# Designing a minibinder against a putative pre-16S rRNA nuclease

The surface this binder covers has two neighbouring parts: a stretch of loop and strand with exposed hydrophobic side chains, and a helix that mixes nonpolar and polar residues. It belongs to a putative pre-16S rRNA nuclease from Candidatus Azambacteria. Every structure and binding outcome here comes from computation, not from measurement.

Target sequence: MKYLGIDYGEKRIGIAVSDDNGMIAFPHATIENISSTLAEIKKICDAEKPVQIVIGMPMLIGEVSPFMRTIRMFGDALARFVQIPVVYENEIFTTKMATRDGAKKNTLDQSSAALILQSWIDRNRKKE

Starting binder, a helical protein of 86 residues: MSELLRKIEEYERRFEENADSYFLALLFISAADYLAEMYARTREERRRIRRFIDKVIDIIERSEFDDEEEREEALEKLREIRRRLA

Here is the predicted structure of the unmutated complex.
């Protein structure tokens, strides 16, 4: 079973996809956050066929930020558009990553998506 | 054994492309921990997973890290997993 991870940004969106067993996340792509974004994510979902989408949610410092509301609106729209359920994963570790260079930032977007997805996978892994 | 070897081969292939060492190191640690948890039943399986971890350690030692403390943290986590497979 595959999973999709998303690091939502105002300008760019990082995408990660898990292996076929849903155990290890891999960076997949960074796409622009523009009017065609949902259609581009749908193309990835059609190709990879994930059963769950995991979107990073920044850690609250007190109150819900406008950016957190934007992420929730995006996730709700995406779930309806691709008909795949969405859950949110806290991004405590991504604060350290946000200080990296712009060029590395593009690479970091899809790598950040992979870390978000891997954190969710590790928390939900059953022992067998 | 053949399922373990296929996973090791896939993980080695997928991780070789990435030059950003800190994110790659975290993914390798997760892969090693998963293999140790799910596939380390026999002495031969444990030996094969230890060899995978040794390859990952070598990659991380040769990779560029922005922060050397992050490199050492990743190496120590891998060594801890390796010790579990003794």

At the start, the binder's helix 1 lies against target Asp19, Ile24 and Phe26. Its helix 2 runs along the target helix, from Leu108 to Arg125, and also reaches Met23 and Ile24. All mutations are in the binder. Each mutant is made from, and compared with, the best design so far, called the reference.

## The face of helix 2

Problem: What does Y22R+F23H+S30K+R43E do to the starting design?

Solution: Predicted binding is stronger, and this mutant becomes the reference. Binder Phe23 lay against target Met97, Leu108, Ser111 and Leu115; His23 instead hydrogen-bonds to Thr107. Lys30 keeps Ser30's contact with target Gln118 and turns a hydrogen bond to Asp122 into a salt bridge. Arg22 and Glu43 make no lasting contact, and salt bridges to target Arg100 and Arg125 are lost elsewhere. The new charge pair may help, but no mutation is isolated.

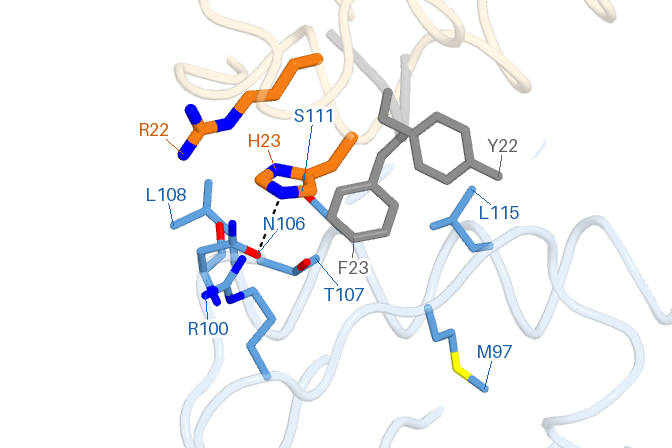
F23H and Y22R near target Arg100, Thr107 and Leu115, with old side chains gray, new ones orange and target residues blue. Only one of the repeated predictions is pictured each time, with dashes for its possible hydrogen bonds; the description keeps to bonds found in a majority of the models.

Problem: How does A31F fare?

Solution: It is predicted to weaken binding. Phe31 presses against target Ile24, which Ala31 only grazed, but binder Tyr11 loses its hydrogen bond to target Asp19, and contacts with Pro27 and Gln118 change. The ring probably takes more room than this spot offers.

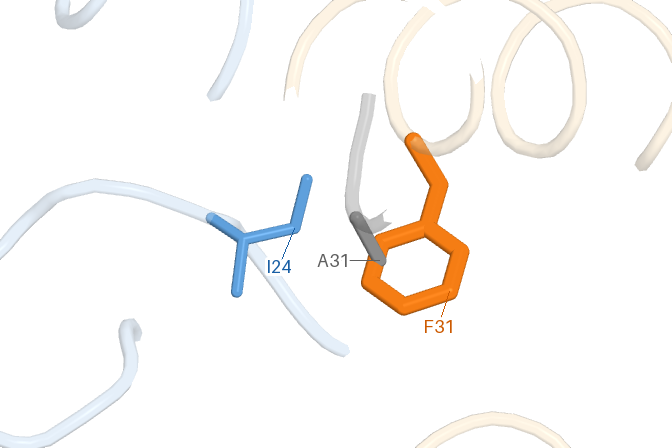
A31F beside target Ile24.

Problem: What follows from Y11G+L27I, spanning helices 1 and 2?

Solution: A large predicted loss follows, with no reliable placement on the target. Glycine removes the ring that covered target Ile24 and Phe26, and the hydroxyl that could bond to Asp19. Isoleucine reshapes the side chain that met target Ala114, Leu115 and Gln118. Either could be responsible.

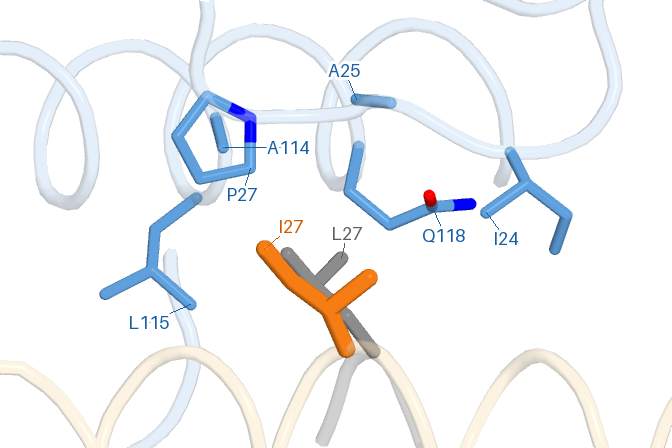
L27I among target Ala114, Leu115 and Gln118.

Problem: Does R22K make a difference?

Solution: It is predicted to be harmless, without improving on the reference. Both side chains are positive, and neither holds on to the target.

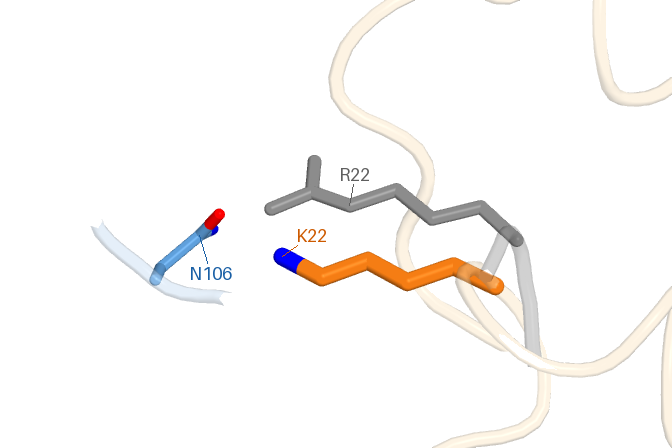
R22K near target Asn106.

## Helix 1, the following loop and helix 2

Problem: What happens with Y11T?

Solution: Predicted binding is weaker. The pose shifts, and Thr11 touches target Pro27 in place of Tyr11's partners, Asp19, Ile24 and Phe26. Threonine has a hydroxyl too, but seems too short to reach the acid while covering the hydrophobic pair.

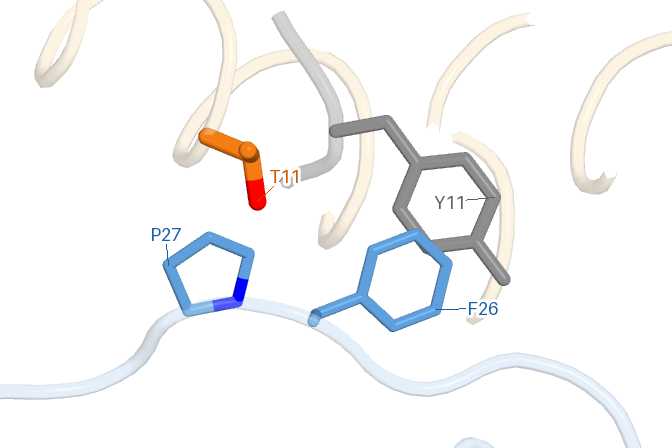
Y11T near target Phe26 and Pro27, with the old binder laid onto the new pose.

Problem: How does R14I+D20K+R22E+L27Y compare?

Solution: It is predicted to be very damaging, and no dependable pose emerges. Binder Arg14 had rested on target Phe26, Asp20 on Leu108, and Leu27 on Ala114, Leu115 and Gln118. Tyrosine may crowd that last site, though the charge changes could also matter.

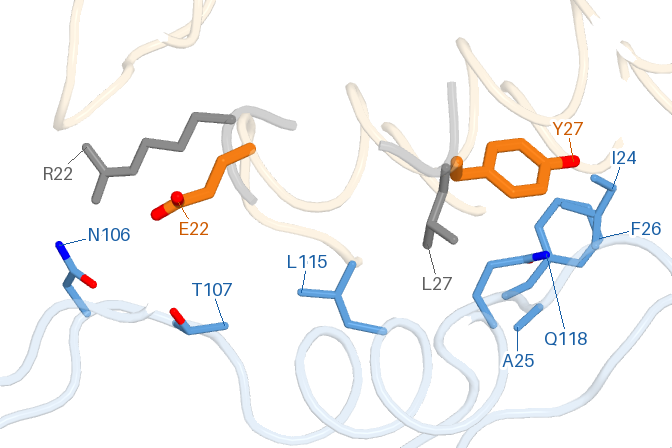
L27Y and R22E near target Asn106, Leu115 and Gln118, with the mutant laid onto the earlier pose.

Problem: What is the effect of N18I+D20N+H23N+D66E?

Solution: Predicted binding is about the same, so the reference stays. Ile18 touches target Pro27 as Asn18 did, while Asn20 gives up Asp20's contact with Leu108. Asn23 trades the hydrogen bond to target Thr107 for one to the Met97 backbone, and Glu66 brushes Arg100. Gains and losses may cancel.

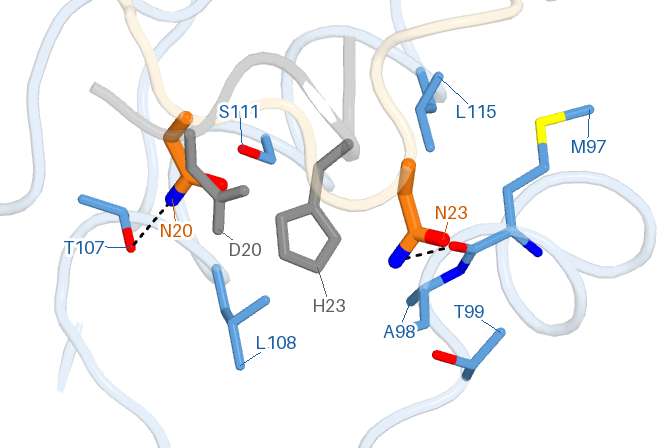
H23N and D20N near target Met97, Thr107 and Leu108.

Problem: What comes of K7R+L27M+K30R+Y39L?

Solution: The result is a predicted loss, with the binder's position uncertain. Binder Lys7 and Lys30 formed salt bridges with target Asp19 and Asp122, Leu27 sat against the target helix, and Tyr39 skimmed Asn21. Charge and hydrophobicity are broadly preserved, so shape may matter, though it is unclear where.

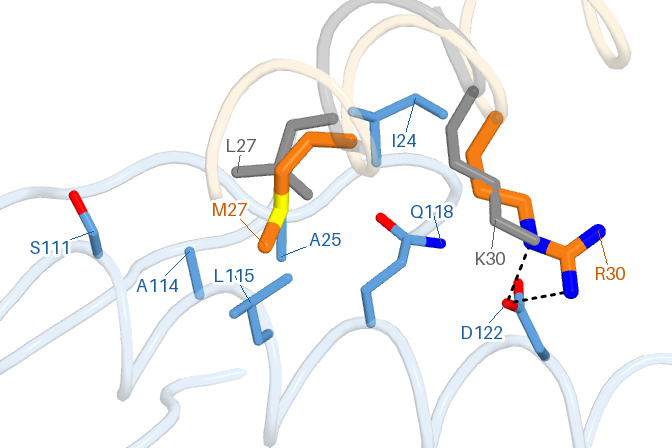
L27M and K30R near target Leu115, Gln118 and Asp122.

## The interface margins and the end of helix 1

Problem: What does M38D+D58S, in helices 2 and 3, bring?

Solution: It brings a predicted gain and becomes the reference. Neither position engages the target before or after, so contacts do not explain the result.

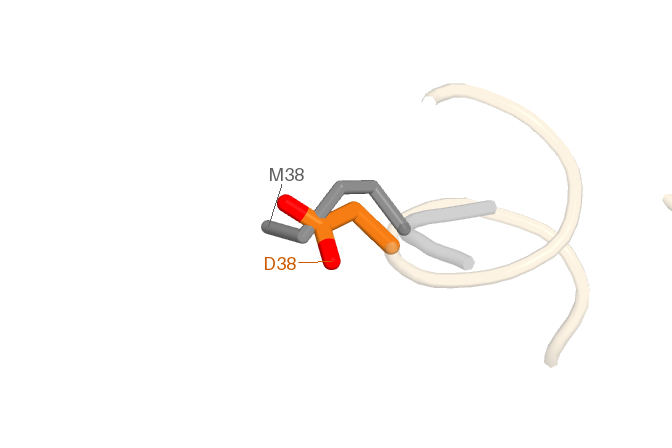
M38D, with no target residue close enough to draw.

Problem: How does the design respond to R14A+S21G?

Solution: Predicted binding is much weaker. Ala14 still touches target Phe26 and removes Arg14's positive charge from near target Lys2, but binder Tyr11 no longer rests against Asp19. Position 21 stays clear of the target. Alanine may cover Phe26 less well, or glycine may loosen the start of helix 2.

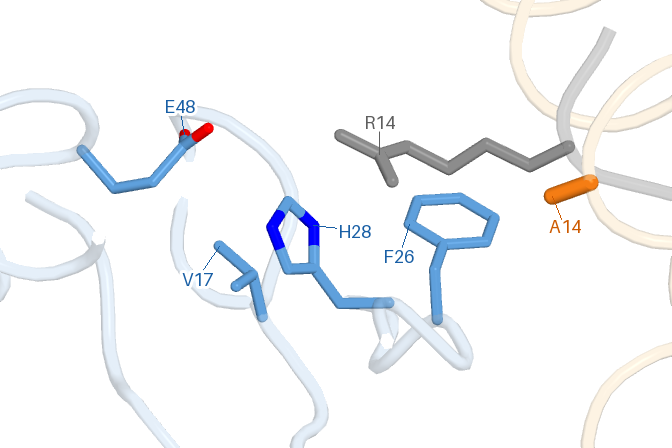
R14A near target Val17, Phe26, His28 and Glu48.

Problem: What does the loop mutation A19E do?

Solution: It is predicted to be damaging here. Neither Ala19 nor Glu19 holds a target contact, yet the pose shifts: binder Tyr11 stops resting on target Asp19 and Ile24, and Arg14 leaves the vicinity of Lys2. The effect appears indirect.

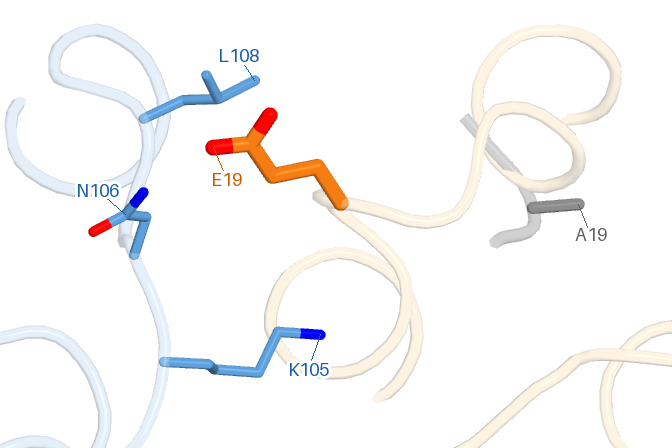
A19E near target Lys105, Asn106 and Leu108, with the old binder laid onto the new pose.

Problem: What about E16G, in helix 1?

Solution: The predicted loss is large, and the binder finds no convincing position. Glu16 had no regular partner on the target. Glycine favors helices poorly, so it may unsettle the segment carrying binder Arg14 and Phe15.

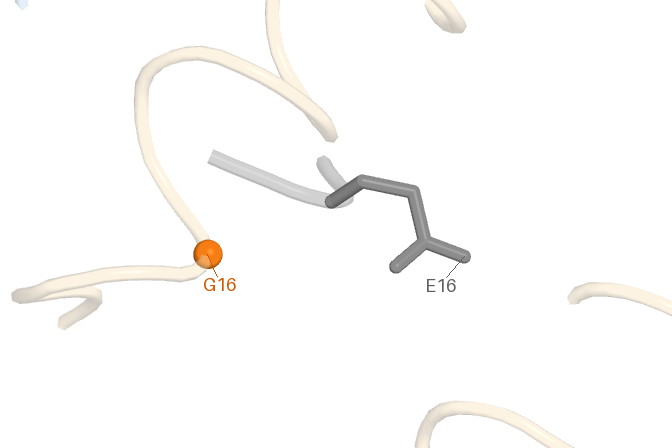
E16G with the mutant laid onto the earlier pose and no target residue close enough to draw.

## The loop, the start of helix 2 and helix 4

Problem: How does N18I fare on its own?

Solution: It is predicted to strengthen binding and joins the reference. Like Asn18, Ile18 touches target Pro27, but a hydrocarbon side chain probably suits that nonpolar ring better. Binder Leu24 gains contact with target Ser111 and Leu115, while Tyr34 loses Ile24. The companion mutations may have masked this benefit earlier.

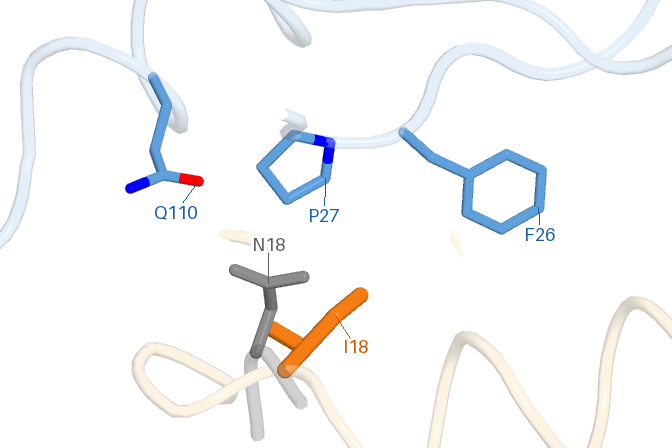
N18I near target Phe26, Pro27 and Gln110.

Problem: What changes with R22Q?

Solution: The mutation is predicted to be advantageous and is carried forward. Arg22 only glanced off target Asn106, and Gln22 has no lasting partner. Binder Lys7 and Asp20 lose contact with target Asn21 and Leu108, respectively. Removing positive charge might help, since lysine changed little, but the contacts offer no explanation.

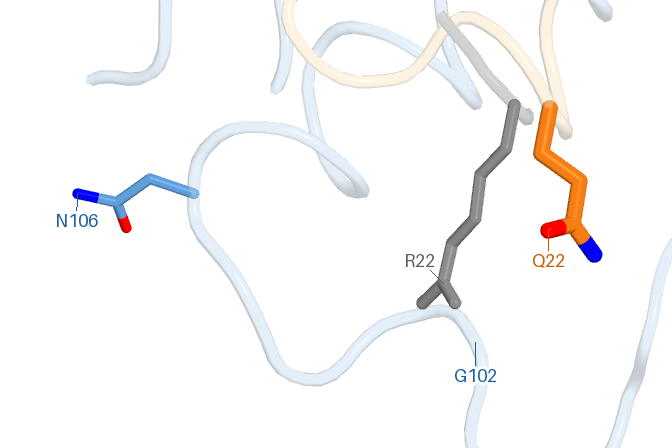
R22Q near target Gly102 and Asn106.

Problem: Does E72R, in helix 4, matter?

Solution: It is predicted to be tolerated, and the reference is unchanged. Neither side chain engages the target, which may be why reversing the charge does so little.

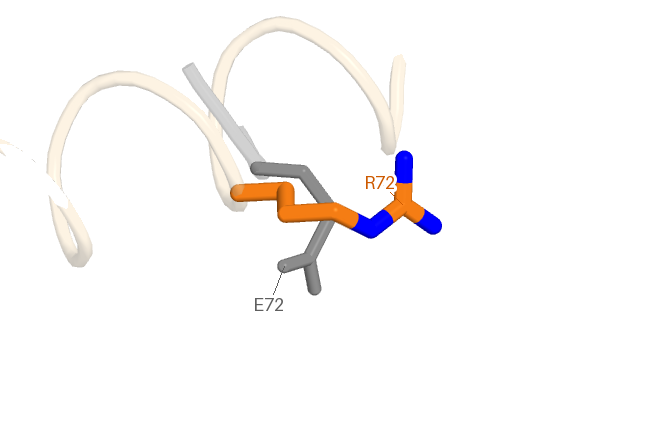
E72R, with no target residue close enough to draw.

## Across helices 1 and 2

Problem: What results from Y11T+F15Y+L26V+K30R?

Solution: Predicted binding is far weaker. In a shifted pose, Thr11 keeps target Phe26 but loses Asp19 and Ile24, and Tyr15 loses Phe15's hold on Phe26. Val26 settles against target Leu115, and Arg30 retains the Asp122 salt bridge while trading Gln118 for Ile24. Binder Leu24 leaves the target helix, though other contacts form. Y11T, harmful alone, probably contributes.

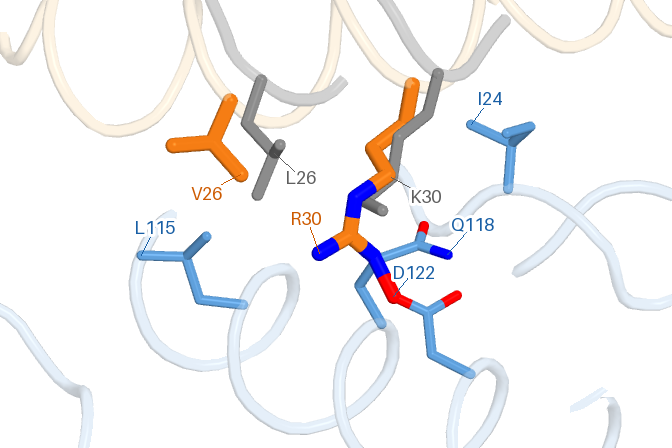
K30R and L26V near target Ile24, Leu115, Gln118 and Asp122.

Problem: How does F15H+K30I+Y34K+E73S turn out?

Solution: It is predicted to weaken binding greatly, leaving no trustworthy pose. Binder Phe15 and Tyr34, which covered target Phe26 and Met23, give way to more polar side chains, and Ile30 cannot form a salt bridge with Asp122. Glu73 was not engaged. The blame cannot be divided.

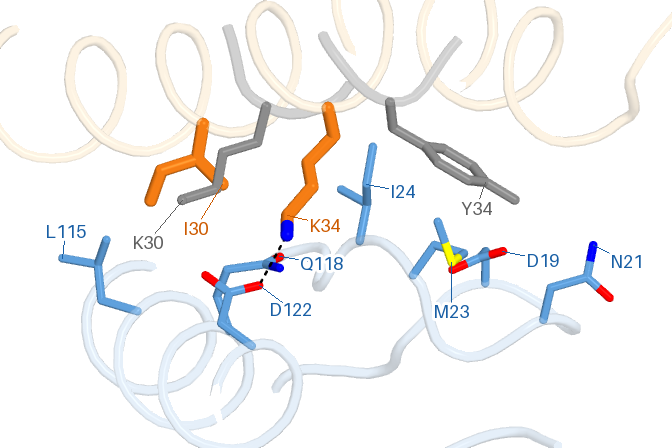
Y34K and K30I near target Met23, Gln118 and Asp122.

Problem: What does A19E+R48A do to the present reference?

Solution: Predicted binding is essentially unchanged, and the pair is not kept. Glu19 grazes target Thr107 just as Ala19 does, and position 48 in helix 3 stays out of contact. A19E's earlier cost thus seems to depend on context, whether R48A or the changes at 18 and 22.

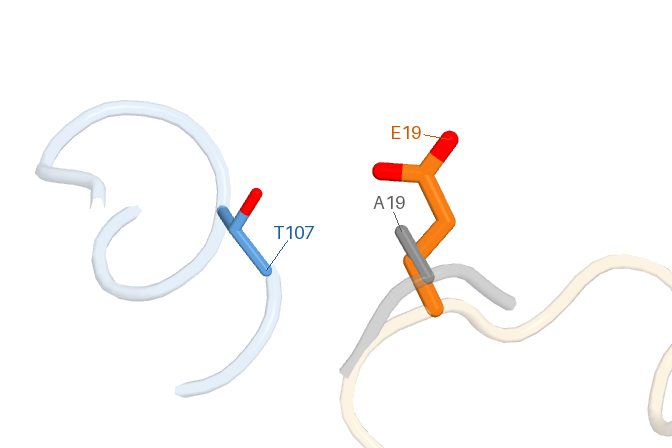
A19E beside target Thr107.

Problem: What is the outcome of E3T+R6T+R14Q+Y34M?

Solution: It is predicted to be very harmful, and the binder cannot be placed reliably. Binder Arg14 and Tyr34 had rested on target Phe26 and Met23, whereas Glu3 only brushed Asn21 and Arg6 had no partner. Altered coverage may be the cause, or the threonines may weaken helix 1.

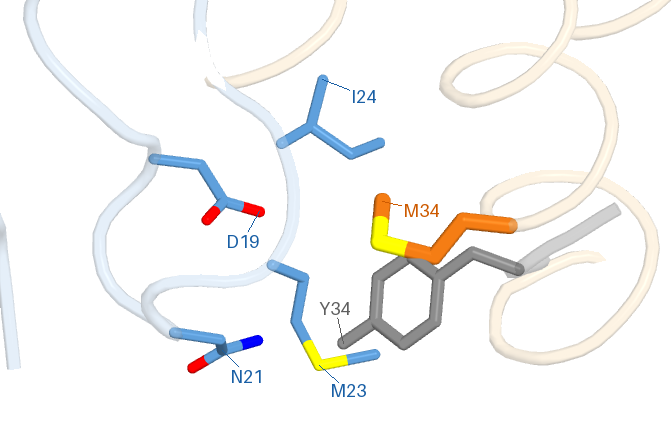
Y34M near target Asp19, Asn21, Met23 and Ile24.

## What this target wants

The best design is the R22Q mutant, which differs from the start by N18I+Y22Q+F23H+S30K+M38D+R43E+D58S. Its predicted binding is far stronger than the starting design's, and its interface is modelled with confidence.

Final binder: MSELLRKIEEYERRFEEIADSQHLALLFIKAADYLAEDYARTEEERRRIRRFIDKVISIIERSEFDDEEEREEALEKLREIRRRLA

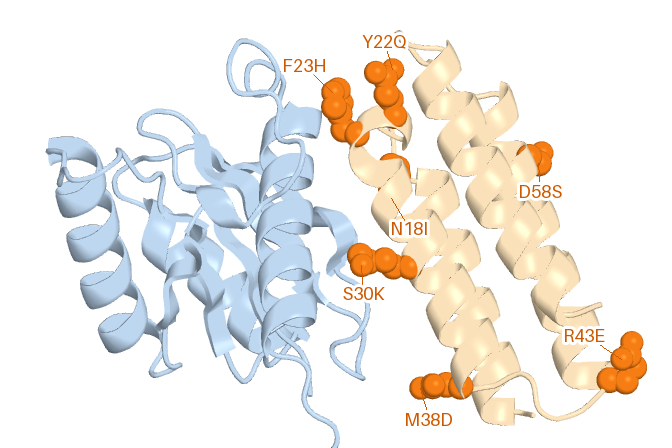
The final complex, with the target pale blue, the binder pale orange and side chains that differ from the start as orange spheres.

On the target's loop and strand, the predictions favor broad hydrophobic cover. Binder Tyr11 has the clearest support, lying over target Ile24 and Phe26 while hydrogen-bonding to Asp19. Binder Arg14 and Phe15 also cover target Phe26, Ile18 supplies a nonpolar partner for Pro27, and Tyr34 rests on Met23. Beside target Ile24, small Ala31 is preferred to phenylalanine.

Along the target helix, the favored design places Leu24 against target Ser111 and Leu115, and Leu27 against Gln118. Binder Asp20 hydrogen-bonds to target Ser111, and His23 now lies against Leu108. Positive side chains meet the target's acids, Lys7 at Asp19 and Lys30 at Asp122. At position 22, neutral glutamine is favored over arginine.

The predictions argue against shortening Tyr11, putting a bulky ring at 31, or placing glycine in helix 1. Every mutant that altered Arg14, Phe15, Leu27, Lys30 or Tyr34 also fared worse, but those mutations always came with others, so the case for each is less certain.